# Side-chain swaps in a nanobody directed at Listeria RecX

Target, the Listeria regulatory protein RecX (possibly a single domain): MKITAITAQQKNKERYNIFVDENYLFSVDEAVLVKFQLKKNKSLTNEEIDEIVEADEIRKGLNRAIQFLARRVRSEKEVRDYLKKQEISEVHISTVIQKLADMNYLDDAEFAKLYIKRK

Starting nanobody, 119 residues: QVQLVESGGGLVQAGGTLKLSCAASGSISTMKELAWYRQAPGKQRELVASITRFGRAYYADSVKGRFTISKDNAENTLYLRMNSLKPEDTAVYYCKAIRATPYDRYPYWGQGTQVTVSS

The predicted pose of the binder on its target:
Amino acid sequence: MKITAITAQQKNKERYNIFVDENYLFSVDEAVLVKFQLKKNKSLTNEEIDEIVEADEIRKGLNRAIQFLARRVRSEKEVRDYLKKQEISEVHISTVIQKLADMNYLDDAEFAKLYIKRK
Amino acid sequence: QVQLVESGGGLVQAGGTLKLSCAASGSISTMKELAWYRQAPGKQRELVASITRFGRAYYADSVKGRFTISKDNAENTLYLRMNSLKPEDTAVYYCKAIRATPYDRYPYWGQGTQVTVSS
Repeated sequence: MKITAITAQQKNKERYNIFVDENYLFSVDEAVLVKFQLKKNKSLTNEEIDEIVEADEIRKGLNRAIQFLARRVRSEKEVRDYLKKQEISEVHISTVIQKLADMNYLDDAEFAKLYIKRK
Repeated sequence: QVQLVESGGGLVQAGGTLKLSCAASGSISTMKELAWYRQAPGKQRELVASITRFGRAYYADSVKGRFTISKDNAENTLYLRMNSLKPEDTAVYYCKAIRATPYDRYPYWGQGTQVTVSS
């Protein structure tokens, strides 16, 4: 399949619609567009399309979870429940949780320590 | 609007095999994700297996190696073949579909089909 057009969404300028053979195929965040070097005339296999869509789903889950965590301290269970409500594909929730842990968003003792020092 | 109707549930003895079907009233070839969920009495609905647009499958750990998800785009039907059934597989099984659209992520759900596995 060959990309025929990439258009920015009017209501969310950081998201892009990808067209193949003049048909809408999927949308991605700008970061995913850059990561996979998506451009007009690039050829994609079916396996690559599934991989790109998966990457966008994980990134959406990460962004929503980070926003949720920025409002107050949350447990891992609260973040998992939130992502289910946000309609993030459940197959990717554990990957999102692992990435948040690697970024130190889920160390409740460390977050509490940092929060107290800032006050 | 897409309607999803599950069939193929029933009573089976442990070690048995069932094949569930989910007939869609519209095209499934453009669905971003199709999935089987289940809900046992007193438990939360849980993901069993999912399949992406171009056939990448994911399985819950509890069913890996026993269950196989598949789809037939021409027949607009999603399948779940369940081998080596155990009493803990007893649940209502639901079909889920997510349309690939730029903005709306409204999942479609079936009404469910009962699977009962006796010892």

The site on RecX includes an acidic helical stretch from Asn46 to Glu57, the region from Ile88 to His92, and strand residues such as Tyr24 and Leu25. Nanobody numbering is sequential, not by an antibody scheme. All structures and binding changes here are computed, and none has been checked by experiment.

Each variant is compared with the parent sequence, the best design so far. Swapped residues always belong to the nanobody, and their contact partners to RecX.

## The CDR2 and CDR3 contacts

The first variant is Arg53Leu + Tyr58His. Arg53 hydrogen-bonds to the Leu25 backbone, while Tyr58 hydrogen-bonds to Glu54 and rests against Val91. The modelled interaction gets much weaker. His58 keeps the tyrosine's partners, and Leu53 packs against Leu25 without the hydrogen bond. Either that loss or the smaller ring could be responsible.

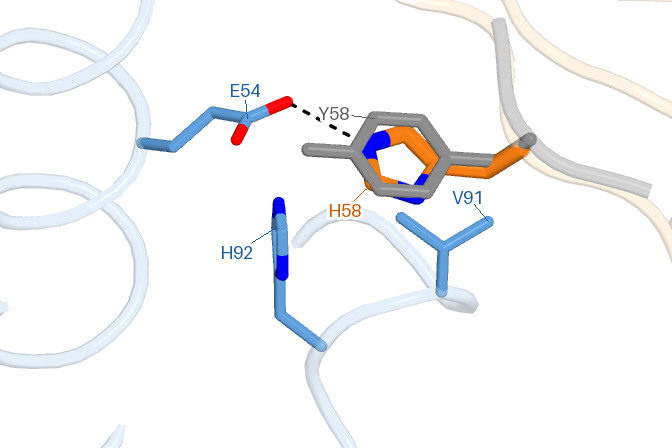
Tyr58His beside RecX Glu54, Val91 and His92, with the old side chain gray, the new one orange and target residues blue. Here and below, any dashes link polar atoms that lie close in one sampled model; the discussion ignores those that don't recur across predictions.

Ala100Phe enlarges a CDR3 residue that only grazes Tyr24 and Leu25. The calculation disfavors it. The ring reaches Phe26 and Val53, so the cost is not evident from the contacts, though its bulk may strain the loop.

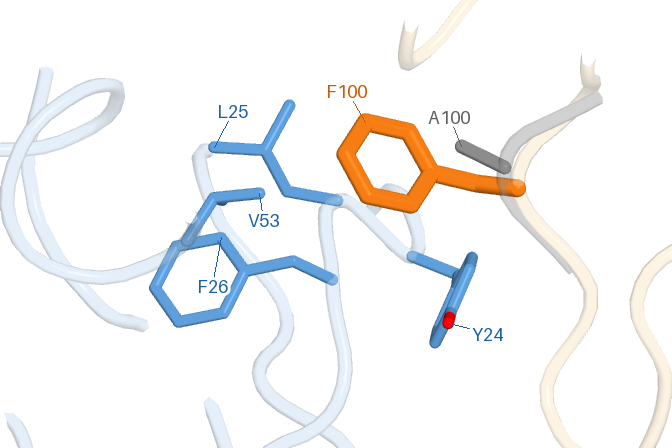
Ala100Phe with RecX Tyr24, Leu25, Phe26 and Val53.

Pro102Leu replaces a proline lying against Asn17 and Tyr24. This variant is a far poorer predicted binder. Leucine keeps those contacts and adds a backbone hydrogen bond to Gln9, but nanobody Lys96 loses its salt bridge to Glu87. Proline's rigidity may help hold CDR3 in shape.

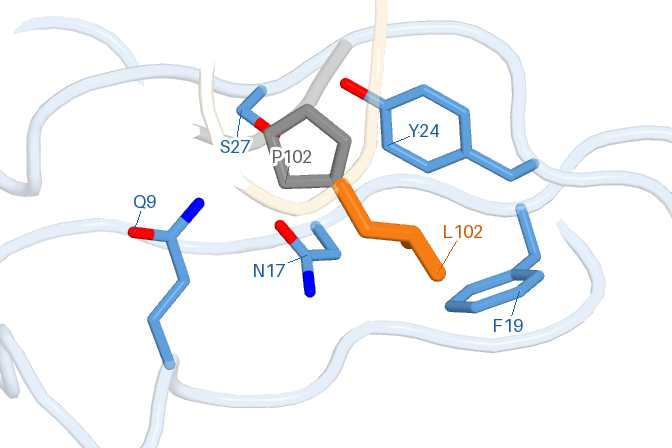
Pro102Leu with RecX Gln9, Asn17, Tyr24 and Ser27.

Ser50Arg puts a long, charged side chain where serine just brushes Val91. The modelled interaction weakens. Arg50 forms a salt bridge with Glu54 and a hydrogen bond to Ser89, while nanobody Arg56 and Glu33 lose those same links. The arginine seems to displace its neighbors from partners they already had.

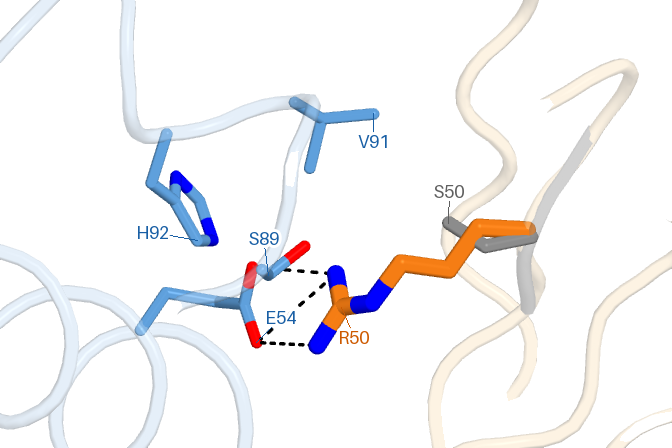
Ser50Arg with RecX Glu54, Ser89, Val91 and His92.

Arg53His + Phe54Asn changes both the residue bonded to the Leu25 backbone and a ring nestled among Met1, Asn46, Ile49 and Asp50. The pair is strongly disfavored by the calculation, and no reliable binding pose emerges. Asparagine plausibly covers that partly hydrophobic patch poorly, but the swaps are not separated here.

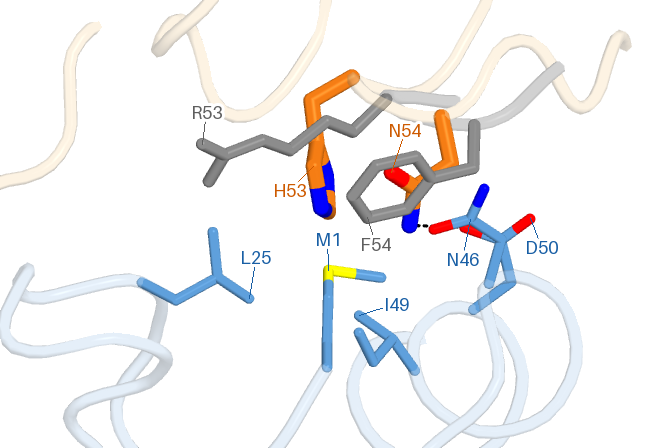
Arg53His + Phe54Asn with RecX Met1, Leu25, Asn46, Ile49 and Asp50.

## CDR2 along the acidic helix

Tyr58Val removes the ring and hydroxyl that engage Val91 and Glu54. The result is a poorer predicted binder. Valine still touches Val91 but cannot hydrogen-bond to Glu54, and the salt bridges of nanobody Lys96 and Arg105 also disappear, hinting at a wider shift.

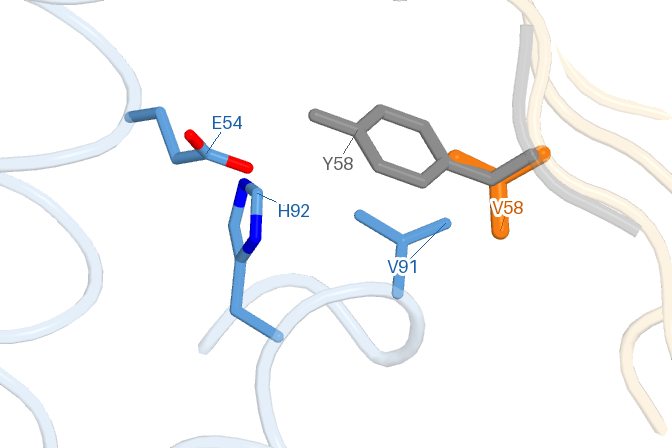
Tyr58Val with RecX Glu54, Val91 and His92.

Thr52Ala removes a hydroxyl that hydrogen-bonds to Asp50. The modelled interaction gets stronger, and this variant becomes the parent sequence. Ala52 sits against Asp50, which now accepts hydrogen bonds from the backbone of nanobody Gly55 and Arg56. The smaller side chain probably lets the loop close around the carboxylate.

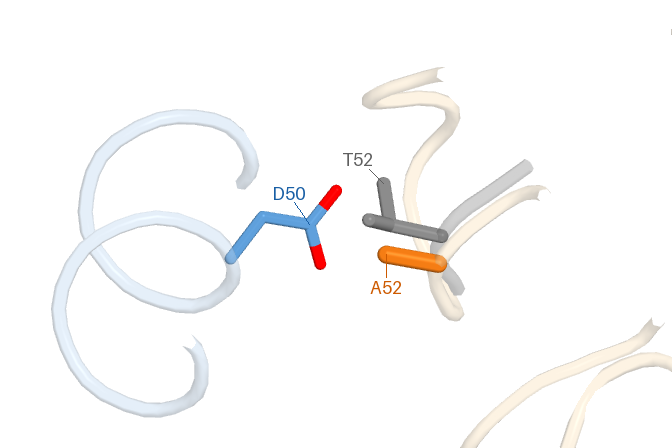
Thr52Ala beside RecX Asp50.

In Arg56Thr + Tyr58Leu, the outgoing arginine touches Asp50 and Glu51 and pairs with Glu54, and the tyrosine contacts Glu54, Val91 and His92. The calculation disfavors the combination. Thr56 adds a hydrogen bond to Asp50, but Leu58 makes only glancing contact. Losing the salt bridge and hydrogen bond to Glu54 is a likely cost.

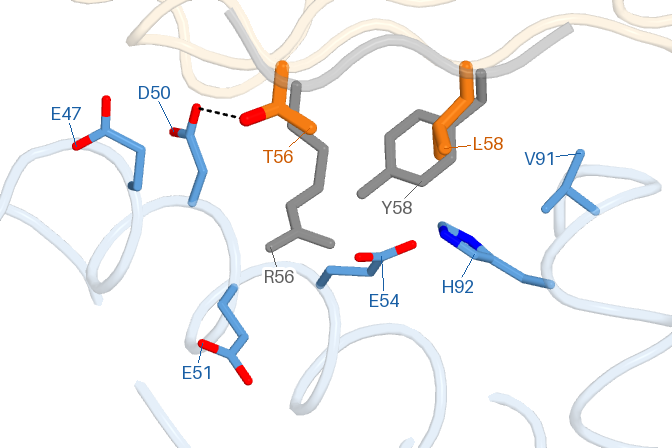
Arg56Thr + Tyr58Leu with RecX Asp50, Glu51, Glu54, Val91 and His92.

## CDR1, the CDR2 turn and CDR3

Lys32Phe + Tyr103Asp replaces a CDR1 lysine that pairs with Glu57 but lies near the like-charged Lys60, and a tyrosine that skims Asn17. Predicted binding is essentially unchanged, so the parent sequence stays. Phe32 lies against Val53, and Asp103 finds no lasting partner. New packing and relief of repulsion may offset the lost salt bridge.

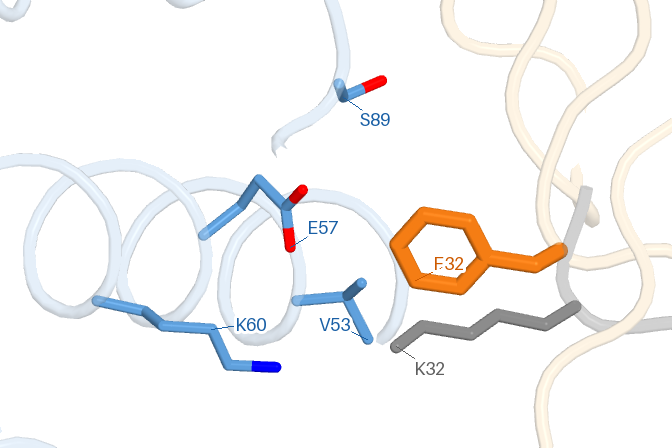
Lys32Phe with RecX Val53, Glu57 and Lys60.

Phe54Lys alters only the ring held among Met1, Asn46, Ile49 and Asp50. It gives a far poorer predicted binder with no dependable pose. Despite the acidic helix nearby, this patch appears to need a hydrophobic ring more than a positive charge, consistent with the earlier asparagine variant.

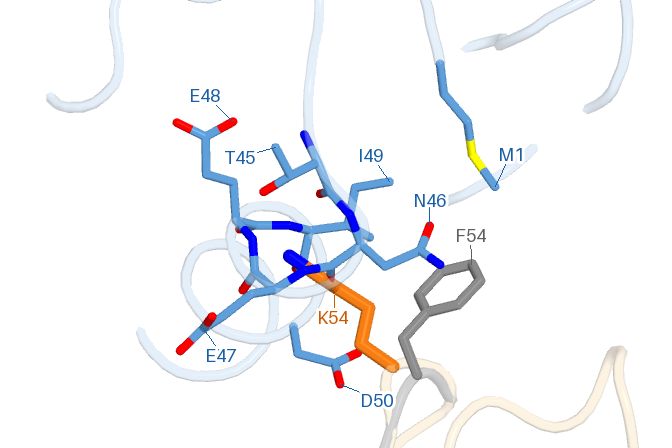
Phe54Lys laid onto the parent's pose, with RecX Met1, Asn46, Ile49 and Asp50.

Tyr103Asp alone changes the residue in faint contact with Asn17. The modelled interaction stays about the same, and the swap is not kept. Aspartate again has no stable contact, suggesting that position 103 contributes little in this parent and that Lys32Phe was also roughly neutral.

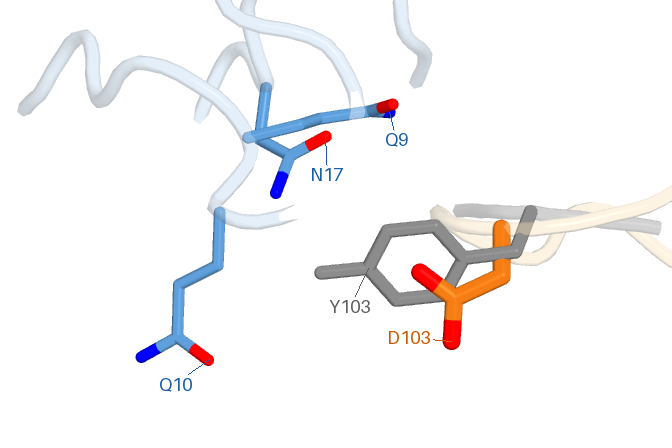
Tyr103Asp with RecX Gln9, Gln10 and Asn17.

Gly55Leu + Tyr58Leu replaces the glycine whose backbone binds Asp50 and the tyrosine spanning Glu54, Val91 and His92. The calculation strongly disfavors this variant and yields no trustworthy pose. Leucine may distort a turn suited to glycine, although losing the tyrosine probably contributes too.

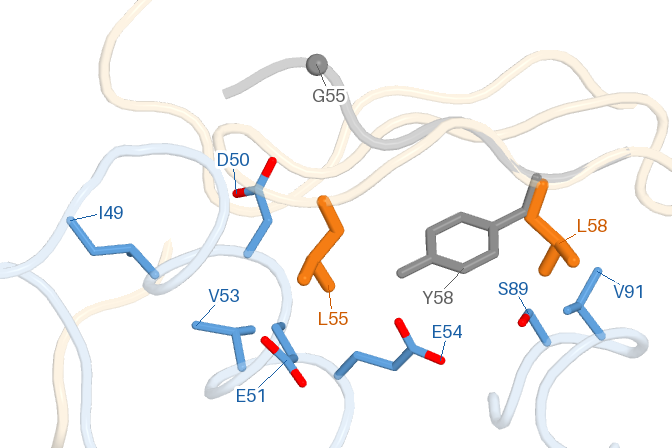
Gly55Leu + Tyr58Leu laid onto the parent's pose, with RecX Asp50, Glu54 and Val91.

Gly55Ala + Arg56Ala changes neighbors that both bind Asp50 through their backbone, the arginine also pairing with Glu54. The modelled interaction is much weaker, again without a well-defined pose. Both variants lacking Gly55 lose their pose, which suggests a need for glycine, but neither isolates it.

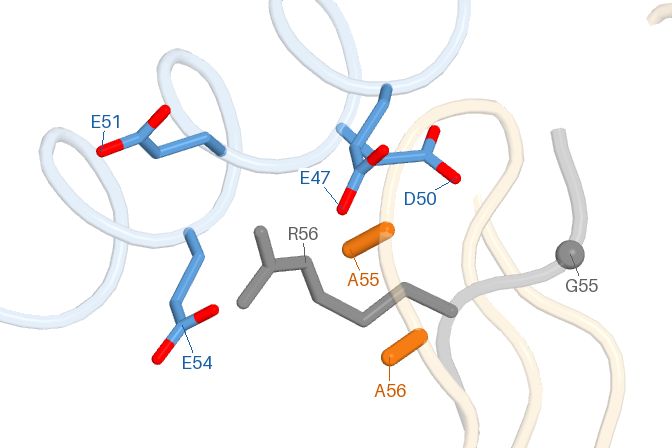
Gly55Ala + Arg56Ala laid onto the parent's pose, with RecX Asp50, Glu51 and Glu54.

## Around Ile88, Val91 and the helix face

Lys32Phe + Arg105Leu replaces the lysine near Glu57 and Lys60, along with an arginine that now scarcely reaches Glu87. This variant is a better predicted binder and becomes the parent sequence. Phe32 covers Val53 and Glu57, Leu105 packs against Ile88, and nanobody Lys96 gains a hydrogen bond to the Ile88 backbone. Since Lys32Phe looked neutral before, leucine's hydrophobic contact may supply the gain, alone or together with the ring.

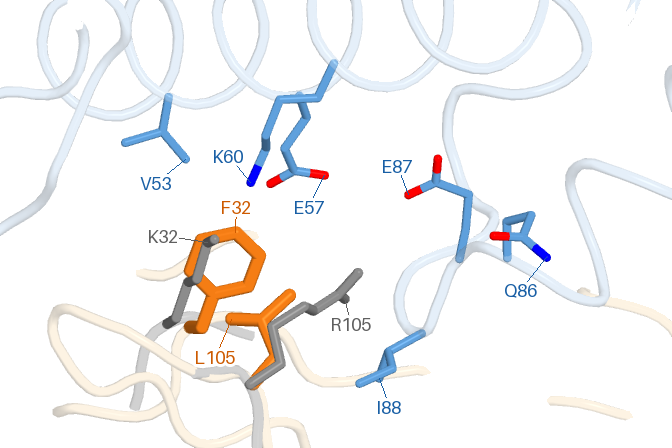
Lys32Phe + Arg105Leu with RecX Val53, Glu57, Lys60, Glu87 and Ile88.

Ala52Val + Tyr103His enlarges the residue against Asp50 and replaces a tyrosine that has now settled on Gln9 and Lys11. The modelled interaction weakens sharply. Val52 still touches Asp50, but His103 has no persistent contact, and the bond from nanobody Lys96 to Ile88 is lost. Valine, branched like the original threonine, may crowd the loop, though either swap could be responsible.

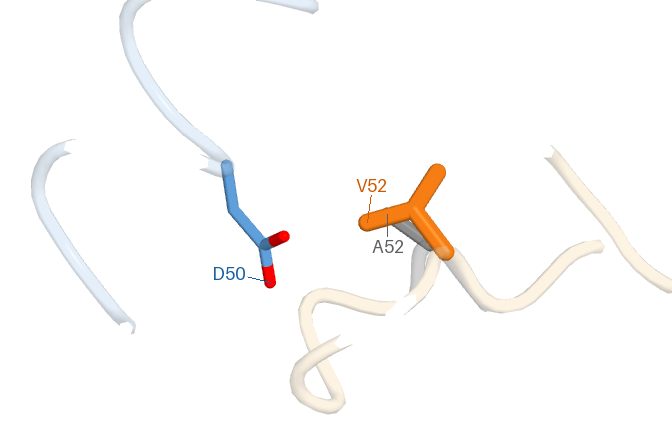
Ala52Val beside RecX Asp50.

Ser50Ala removes the hydroxyl from a serine now resting against Val91. The calculation favors it, and it is carried into the parent sequence. Alanine touches Val91 only lightly, so added contact does not explain the gain. Given the arginine result, a small side chain with no polar group to bury may fit best.

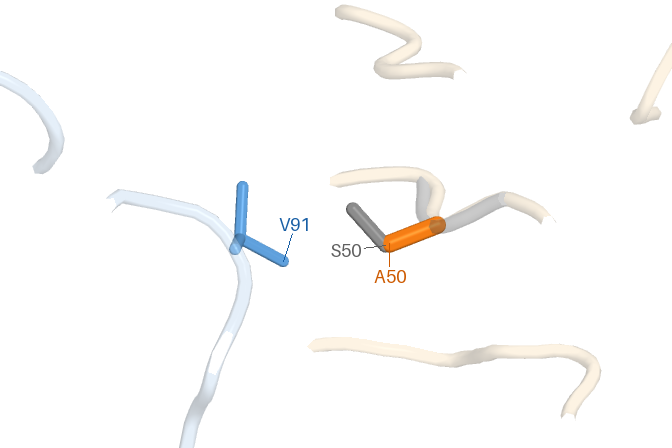
Ser50Ala beside RecX Val91.

Lys96Val + Tyr103Asp replaces the lysine bonded to the Ile88 backbone and the tyrosine lying on Gln9 and Lys11. The variant is a much poorer predicted binder. Neither new residue holds a contact with RecX. Tyr103Asp was neutral earlier, but the tyrosine has since gained partners, so the loss cannot be assigned to Lys96Val alone.

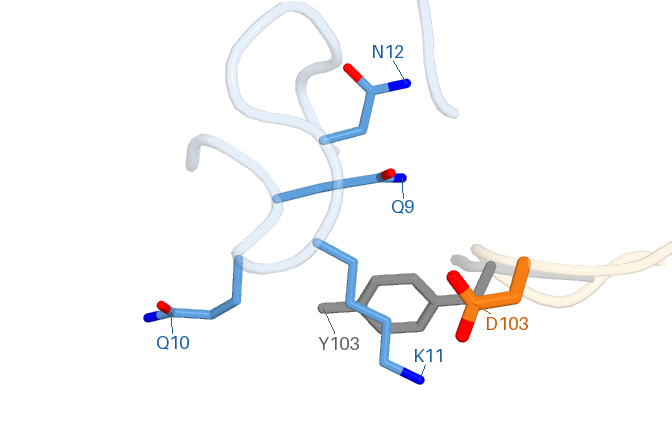
Tyr103Asp with RecX Gln9, Gln10, Lys11 and Asn12.

Phe32Asp puts a carboxylate in place of the ring covering Val53 and Glu57. It is heavily disfavored by the calculation. Asp32 leaves both partners and only grazes Leu25. Lysine and phenylalanine can each offer a hydrocarbon surface to Val53, whereas aspartate is short and probably repelled by Glu57.

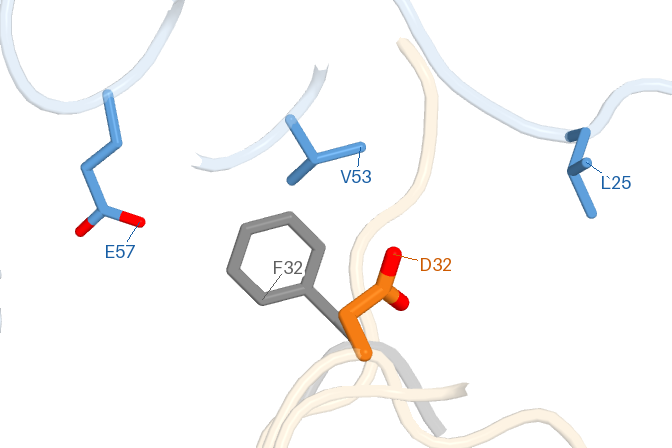
Phe32Asp with RecX Leu25, Val53 and Glu57.

Tyr58Val returns in the current parent, where the tyrosine hydrogen-bonds to Glu54 and packs against it, Val91 and His92. The modelled interaction gets much weaker. Valine retains only Val91, and nanobody Tyr103 comes away from Gln9 and Lys11. The penalty is larger than before, perhaps because the tyrosine now makes broader contact.

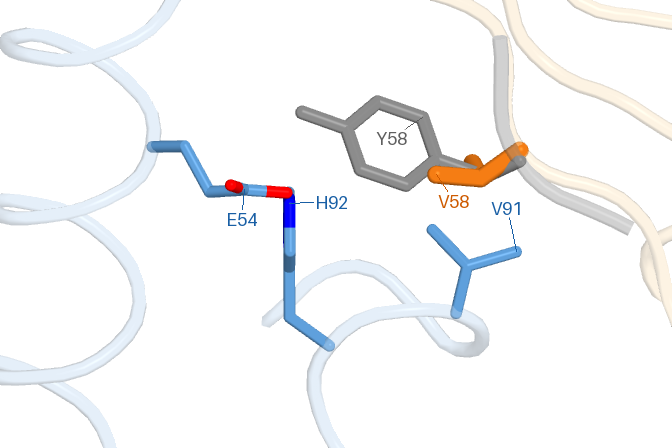
Tyr58Val with RecX Glu54, Val91 and His92.

## The resulting interface

The best design carries Lys32Phe + Ser50Ala + Thr52Ala + Arg105Leu. It is a far better predicted binder than the starting nanobody, and its interface is modelled with confidence.

Final sequence: QVQLVESGGGLVQAGGTLKLSCAASGSISTMFELAWYRQAPGKQRELVAAIARFGRAYYADSVKGRFTISKDNAENTLYLRMNSLKPEDTAVYYCKAIRATPYDLYPYWGQGTQVTVSS

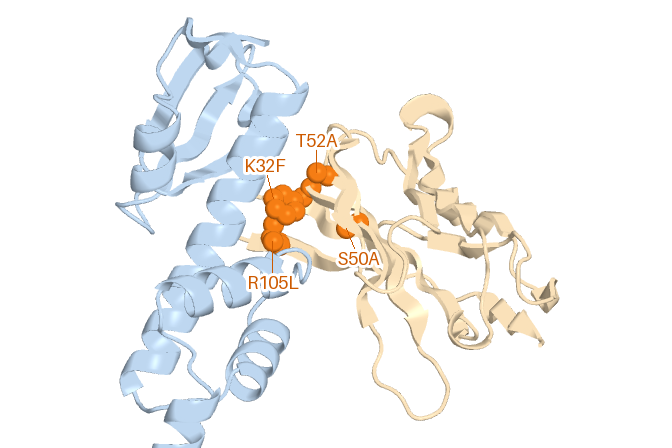
The final complex, with RecX pale blue, the nanobody pale orange and side chains that differ from the start as orange spheres.

The predictions favor a CDR2 loop fitted closely around RecX Asp50. On the nanobody, this means a small alanine at 52, phenylalanine at 54 against the target's Met1 and Ile49, and probably glycine at 55, with the loop backbone supplying hydrogen bonds. Nanobody Arg56 and Tyr58 engage RecX Glu54, and the tyrosine also covers Val91 and His92. Every variant replacing that tyrosine is disfavored.

Around this core, the calculations favor alanine at nanobody position 50 and proline at 102. They also favor phenylalanine at 32, over RecX Val53, paired with leucine at 105, against RecX Ile88. Nanobody Lys96, Tyr103 and Arg53 appear worth keeping, although that evidence comes from paired swaps.

The predictions argue against bulky side chains at nanobody positions 50 and 100, probably branching at 52, an acid at 32 and lysine at 54. Although this face of RecX is acidic, added positive charge is disfavored at both positions tried, and the modelled gains come from smaller or more hydrophobic side chains.